Side-chain swaps in a minibinder against a muconolactone isomerase domain

The starting design is a helical minibinder of 93 residues that rests its first and third helices against a muconolactone isomerase domain-containing protein from Chloroflexota. All structures and outcomes here are computed predictions, and none has been checked by experiment.

Target sequence: MEFMINAKFRLQDQAEILARLPQEQARLKELRAQGIEKALYISADLSQVWIVMQADSRDHVQKSLESLPLYLYMEIEITPLSIM

Starting design: NNKYSKYSQEEKTDAFEKLQKVAALVAEEKDAKKDLKKVRKDLLEMFQKDPDRDLMLMVIRLLEILINVSKDKEIIKEMKKFKKEVEEIVKEN

This is the structural model for those sequences.
């Protein structure tokens, strides 16, 4: 089952986000190697991301997102996907 | 998107990740001078040979954010120069 995650970041958090970017990229690579992170798209202004995740439940998606160093700075929306 | 690119998408991603590591040093108020100079040289060389507009615009935006958060005037001066150099390449392509 696939899910679309939209994560938005706030301007006041820029320094905290920048400081954690290397650890965020490292964790995303781990999730990709596990087959959980399938795709990542970032807005041109770097203010938000869209992630496609493969998981067996919304709870598994939530736990995977909570493992990201930037989780606390994300305003998150999770949408289940149907392949057309 | 880089049908005629001299650099793979993996190489472009790796180059951008190096700038992200510099960004973390700047945000943590650590010494970033040598790393910034190296990344600037490598990215400008890449963009001159392969002017990837999307990647250049992302680099410009990241530099704008870094200029806003940095407290080191020498680093700010170099980032502003680097941003201007990338902007000139964008204008020419």
């Amino acid at each position: 089952m696939e899910f679309m995650i939209n994560a938005k970041f706030r301007l006041q958090d820029q320094a905290e986000i920048l400081a954690r970017l290397p650890q965020e990229q490292a964790r995303l690579k781990e999730l990709r190697a596990q087959g959980i992170e399938k795709a990542l798209y970032i807005s041109a202004d770097l203010s938000q991301v869209w992630i496609v995740m493969q998981a067996d439940s919304r709870d598994h998606v939530q736990k995977s997102l909570e493992s990201l160093p930037l989780y606390l700075y994300m305003e998150i929306e999770i949408t289940p996907l149907s392949i057309m | 998107n880089n049908k005629y690119s001299k650099y793979s998408q993996e190489e472009k991603t790796d180059a951008f990740e190096k700038l992200q590591k510099v960004a973390a040093l700047v945000a943590e108020e650590k010494d970033a001078k040598k790393d910034l100079k190296k990344v600037r040289k490598d990215l400008l060389e890449m963009f001159q040979k392969d002017p990837d507009r999307d990647l250049m615009l992302m680099v410009i935006r990241l530099l704008e954010i870094l200029i806003n958060v940095s407290k080191d005037k020498e680093i700010i001066k170099e980032m502003k120069k680097f941003k201007k150099e990338v902007e000139e390449i964008v204008k020419e392509n």

On binder helix 1, E17 forms a salt bridge with target K29, while Q20, K21, A24, A27 and E28 lie along the target helix from A15 to Q25. On helix 3, M58 and R61 meet the target loop around L46, and I65, L66 and V69 gather at target L18. Each variant makes one swap in the working design, meaning the best design so far.

1. Problem: Would swapping I to H at position 65 give me a better predicted binder? Solution: No, a far worse one. Binder I65 lies against target Q14 and L18, whereas the histidine variant cannot be placed reliably. A polar ring is probably a poor substitute for a hydrocarbon side chain beside that leucine.

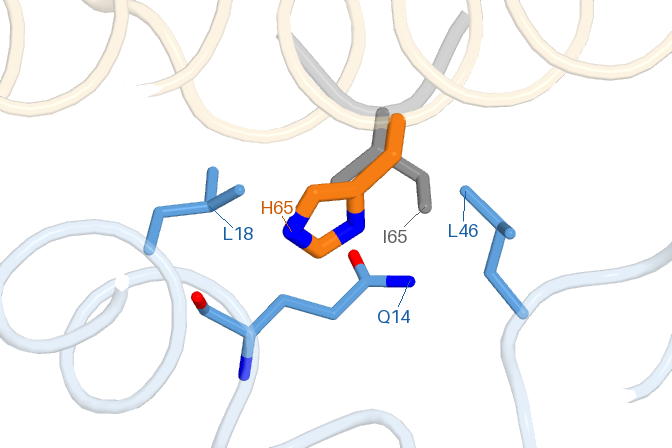
I to H at position 65, overlaid on the earlier pose near target Q14, L18 and L46, with the old side chain gray, the new one orange and target residues blue. Only one of the repeated predictions is pictured each time, with dashes for its possible hydrogen bonds; a bond that most other predictions lack is treated as absent in the text.

2. Problem: Could you assess whether E to D at position 17 makes a better or a worse binder? Solution: A much worse one is predicted. Binder E17 pairs with target K29, and with aspartate the binding arrangement becomes uncertain. The charge is unchanged, so the likely trouble is that a side chain one carbon shorter struggles to reach the lysine.

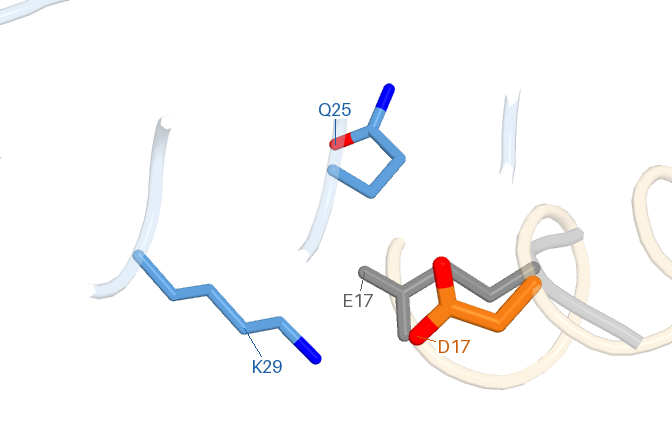
E to D at position 17, overlaid on the earlier pose, with target Q25 and K29.

3. Problem: Is it true, as my colleague thinks, that A to Y at position 23 gives poorer modelled binding? Solution: Yes, far poorer. Binder A23 just grazes target L18, and no dependable complex emerges with tyrosine. Its large ring may not fit where the two helices approach each other.

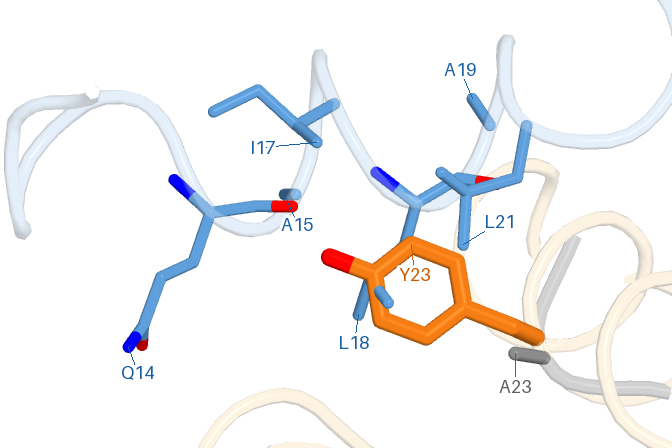
A to Y at position 23, overlaid on the earlier pose, with target residues including A15, L18 and A19.

4. Problem: Does L to V at position 62 strengthen the binder's hold? Solution: No, predicted binding gets much weaker. Binder L62 has only light contact with target L18 and L46, yet the valine variant finds no convincing fit. Valine is shorter and less comfortable in a helix, and either property could unsettle this patch.

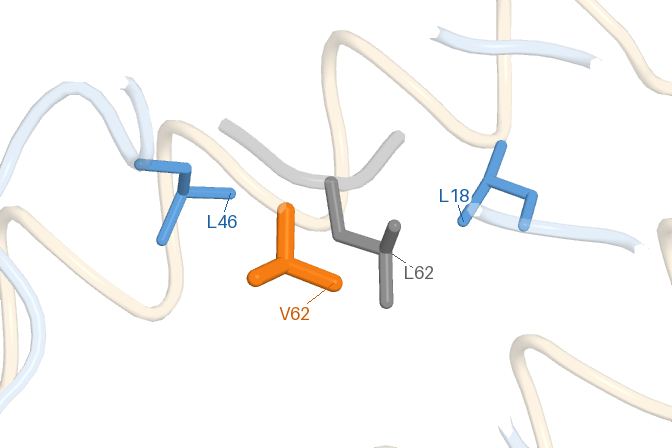
L to V at position 62, with target L18 and L46.

5. Problem: Can the variant with L to D at position 66 out-bind the working design? Solution: No, it is predicted to fall far short. Binder L66 rests on target L18, while the aspartate variant has no trustworthy placement. Burying a negative charge against a leucine, away from water, would probably be costly.

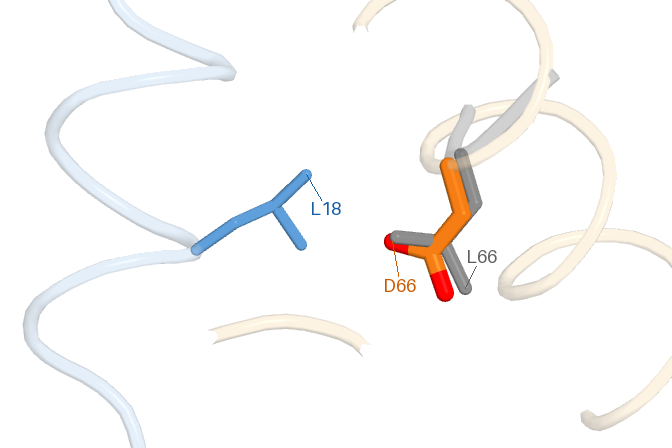
L to D at position 66, overlaid on the earlier pose, with target L18.

6. Problem: Could V to W at position 69 weaken the interaction? Solution: Yes, it is expected to weaken it greatly. Binder V69 sits against target L18, and with tryptophan it is unclear how the proteins meet. The bulky double ring plausibly crowds a spot that accommodates valine.

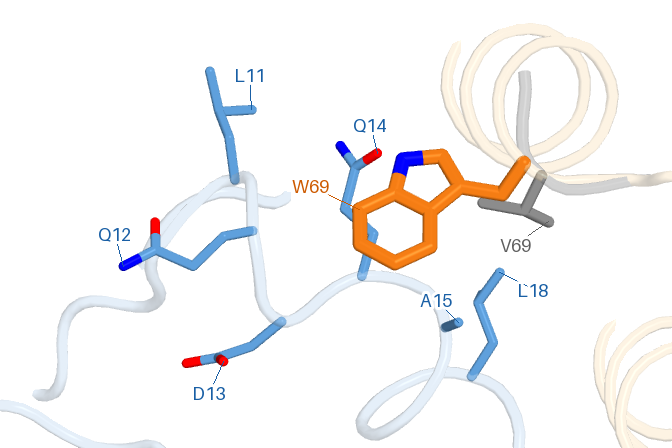
V to W at position 69, overlaid on the earlier pose, with target residues including Q14, A15 and L18.

7. Problem: Would ordering D to T at position 54 give me a better binder than I have now? Solution: Yes, a far better one is predicted. Binder D54, on helix 3, has no lasting target contact, while threonine brushes target A44. Elsewhere, binder F16 gains contact with target L46 and binder M58 with target I42 and A44, although binder V69 leaves target L18. Removing a negative charge near the loop that carries target D45 may let the binder settle closer. The working design now carries T54.

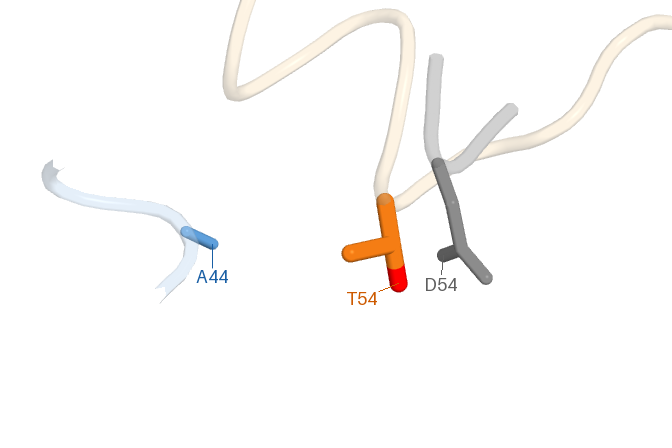
D to T at position 54, with target A44.

8. Problem: Could you judge whether A to M at position 24 makes this binder better or worse? Solution: Far worse, by prediction. Binder A24 nestles against target A19 and P22, and the methionine variant yields no reliable arrangement. A long side chain here probably pushes the helices apart.

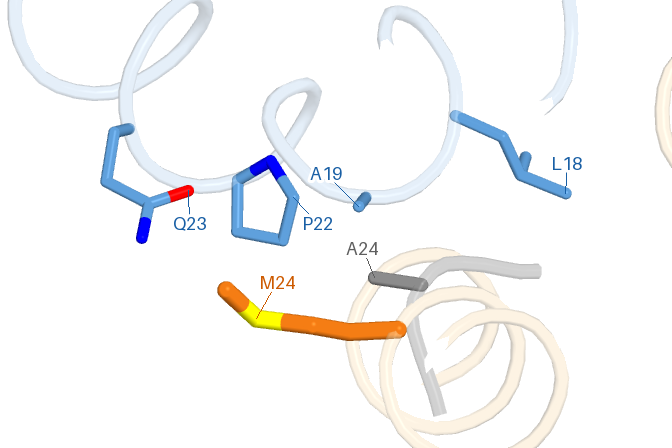
A to M at position 24, with target L18, A19, P22 and Q23.

9. Problem: Is my colleague right that F to L at position 82 lowers predicted binding? Solution: Yes, it does. This position is on binder helix 4, and neither residue keeps contact with the target. Binder V69 regains target L18, so the contacts do not explain the decline. An effect on the binder's own packing is possible.

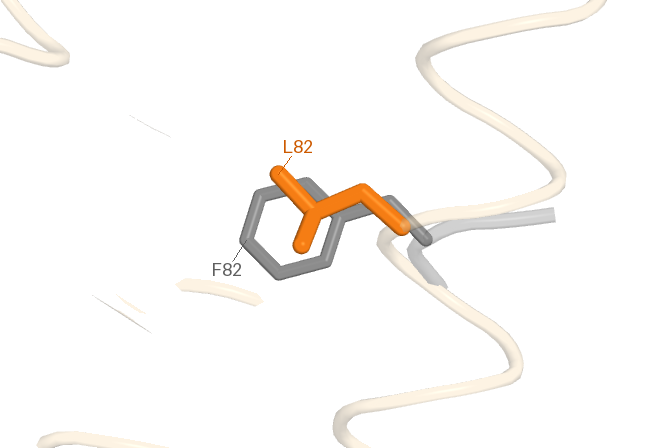
F to L at position 82, with no target residue close enough to draw.

10. Problem: Does K to N at position 21 strengthen how the binder holds the target? Solution: Yes, modelled binding strengthens. In the working design, K21 only skims target P22, while asparagine skims both P22 and Q25. Binder E17 also gains a backbone hydrogen bond with target Q25, suggesting that the shorter, neutral residue helps this stretch of helix 1 seat itself. N21 is carried forward with T54.

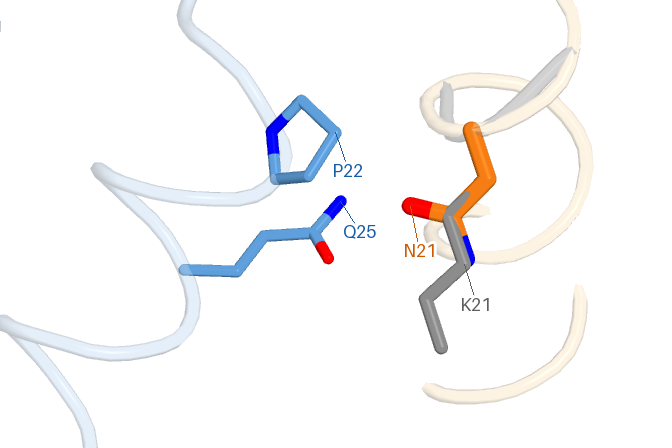
K to N at position 21, with target P22 and Q25.

11. Problem: With T54 and N21 in place, can L to V at position 62 out-bind the working design? Solution: No, its computed binding falls far short. Binder L62 now presses on target L46, whereas valine hardly reaches L18 or L46. Binder A23 and L66 gain contact with target L18, and binder R61 gains a hydrogen bond to target Q14. However, binder F16 loses target L46, and binder E17 and Q20 lose their hydrogen bonds with target Q25. The shorter side chain seems to shift the interface unfavorably.

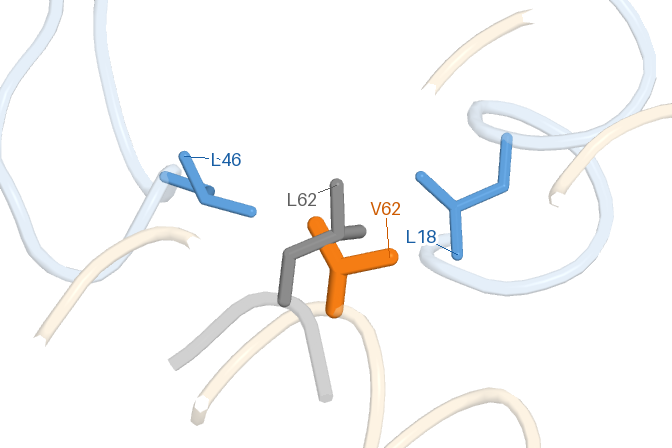
L to V at position 62, beside target L18 and L46.

12. Problem: Could Q to I at position 20 weaken the interaction with the target? Solution: Yes, a large weakening is predicted. Binder Q20 lies against target L21 and hydrogen-bonds to Q25. Isoleucine touches both, but its side chain cannot hydrogen-bond, and the backbone bond between binder E17 and target Q25 also disappears. Packing alone apparently cannot replace these polar links.

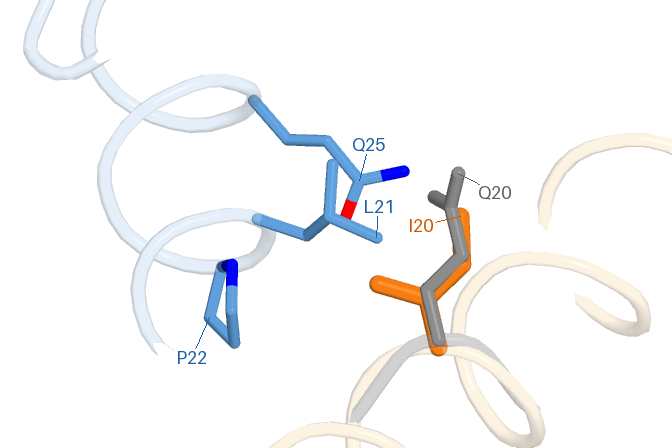
Q to I at position 20, with target L21, P22 and Q25.

13. Problem: Would choosing L to W at position 62 give me a better binder? Solution: No, a far worse one is expected. Binder L62 rests against target L46, and the tryptophan variant has no credible docking. Taken with the valine results, this suggests a space fitted to leucine's size and shape.

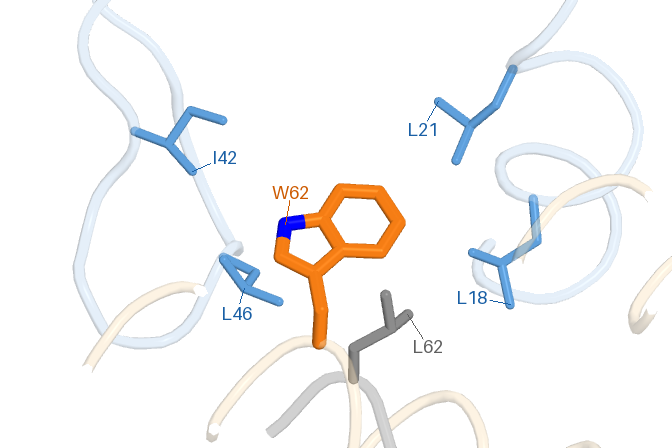
L to W at position 62, with target L18, L21, I42 and L46.

14. Problem: May I ask whether A to L at position 27 makes a better or a worse binder? Solution: The prediction is much worse. Binder A27 tucks against target L18 and A19, and with leucine the complex is poorly defined. Although those neighbors are nonpolar, there seems to be little room beyond a methyl group.

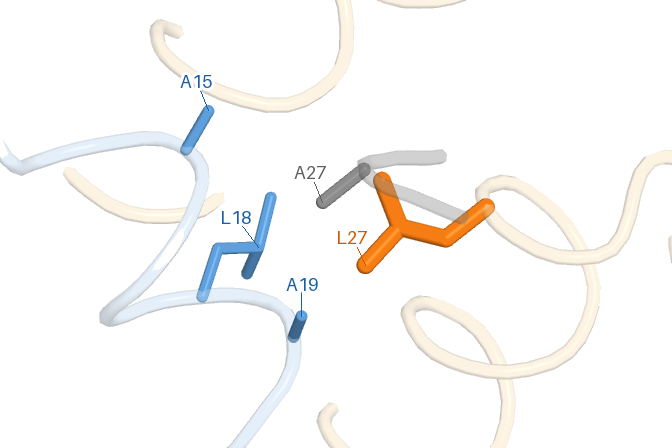
A to L at position 27, with target A15, L18 and A19.

15. Problem: Is it true, as my colleague suspects, that L to M at position 66 gives poorer binding? Solution: No, the variant is predicted to bind more strongly. Both side chains only brush target L18, and the gains appear elsewhere. Binder A23 settles onto target L18, binder N68 hydrogen-bonds to target Q14, and binder V69 leans on that same glutamine. Methionine, nonpolar unlike aspartate and more flexible than leucine, may let its neighbors fit better. M66 joins the working design.

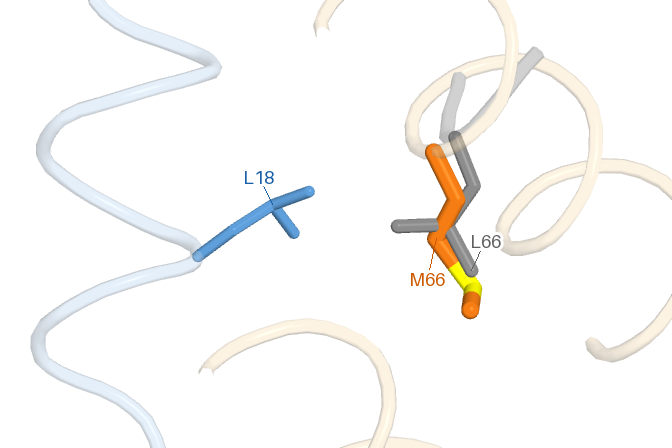
L to M at position 66, with target L18.

16. Problem: Does N to S at position 68 strengthen the binder's grip? Solution: No, predicted binding stays roughly where it was. Serine drops the hydrogen bond from binder N68 to target Q14, while binder E28 gains contact with target A19. Either that bond contributes little or the new contact offsets its loss. The working design keeps N68.

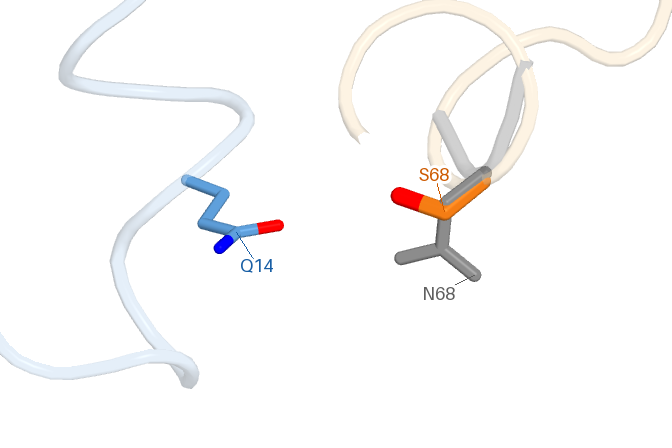
N to S at position 68, with target Q14.

17. Problem: With M66 present, can Q to I at position 20 out-bind the working design? Solution: No, it is predicted to fall short. Isoleucine contacts target L21, P22 and Q25 but gives up glutamine's hydrogen bond to Q25. Binder E17 loses its backbone bond with that residue too, and binder M58 slips off target I42. Both tests of this swap point to the value of a polar partner for target Q25.

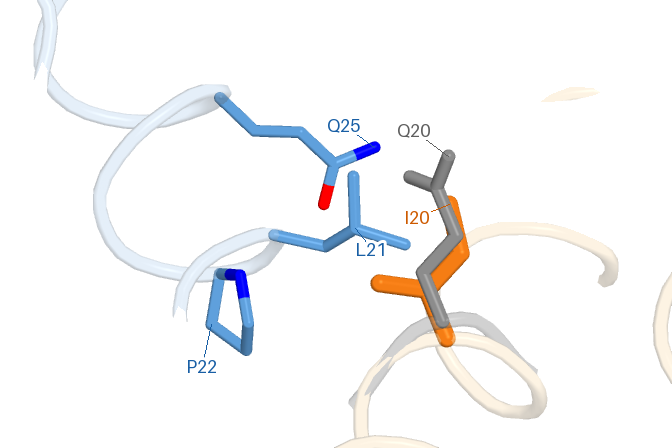
Q to I at position 20, beside target L21, P22 and Q25.

18. Problem: Could A to F at position 27 weaken the interaction? Solution: Yes, it is expected to weaken it severely. Binder A27 fits closely against target L18 and A19, while the phenylalanine variant cannot be positioned with any certainty. As with leucine here, excess bulk is the likely cause.

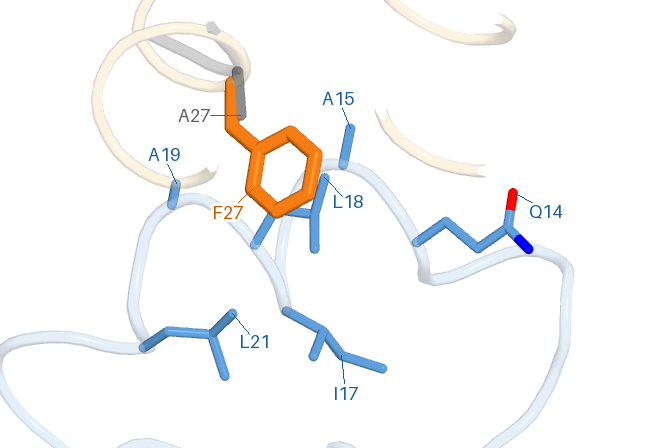
A to F at position 27, overlaid on the earlier pose, with target residues including A15, L18 and A19.

19. Problem: Would ordering R to G at position 61 give me a better binder? Solution: No, a far worse one is predicted. Binder R61 hydrogen-bonds to the backbone of target D45 and lies along D45 and L46. Glycine retains only a glancing contact with L46. Binder I65 picks up target L46, but binder M58 loses target A44. The swap probably removes an anchor on this loop, and glycine may also loosen helix 3.

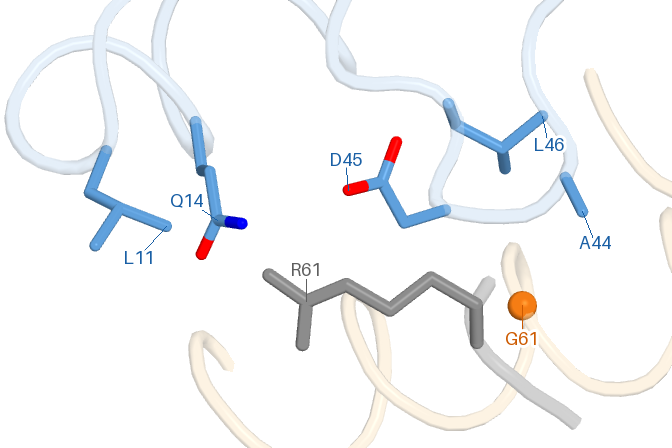
R to G at position 61, with target residues including A44, D45 and L46.

The best design overall combines D to T at position 54, K to N at position 21 and L to M at position 66. It is predicted to bind far better than the start, and its interface is modelled with confidence.

Final design: NNKYSKYSQEEKTDAFEKLQNVAALVAEEKDAKKDLKKVRKDLLEMFQKDPDRTLMLMVIRLLEIMINVSKDKEIIKEMKKFKKEVEEIVKEN

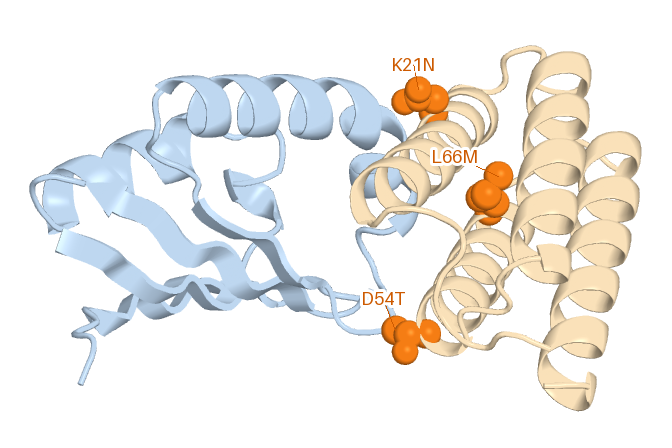
The whole final complex, with the target pale blue, the binder pale orange and the side chains that differ from the start as orange spheres.

The predictions favor a binder that covers target L18 and L46 with nonpolar side chains of well-matched size. Binder A23, A24 and A27 do best staying small against the target helix, with I65 also covering target L18. Binder F16, M58 and L62 surround target L46, and binder R61 adds both packing and a hydrogen bond to the backbone of target D45. At the polar end, the predictions favor glutamine at position 20 to bond with target Q25 and glutamate at position 17 to reach target K29.

Positions with little direct contact matter too: threonine at 54, asparagine at 21 and methionine at 66 are each favored, apparently because they help other residues engage. Position 68 accepts asparagine or serine. The predictions argue against added bulk at 23, 24, 27 or 69, valine or tryptophan at 62, histidine at 65, a negative charge at 54 or 66, isoleucine at 20, leucine at 82, and shorter side chains at 17 or 61.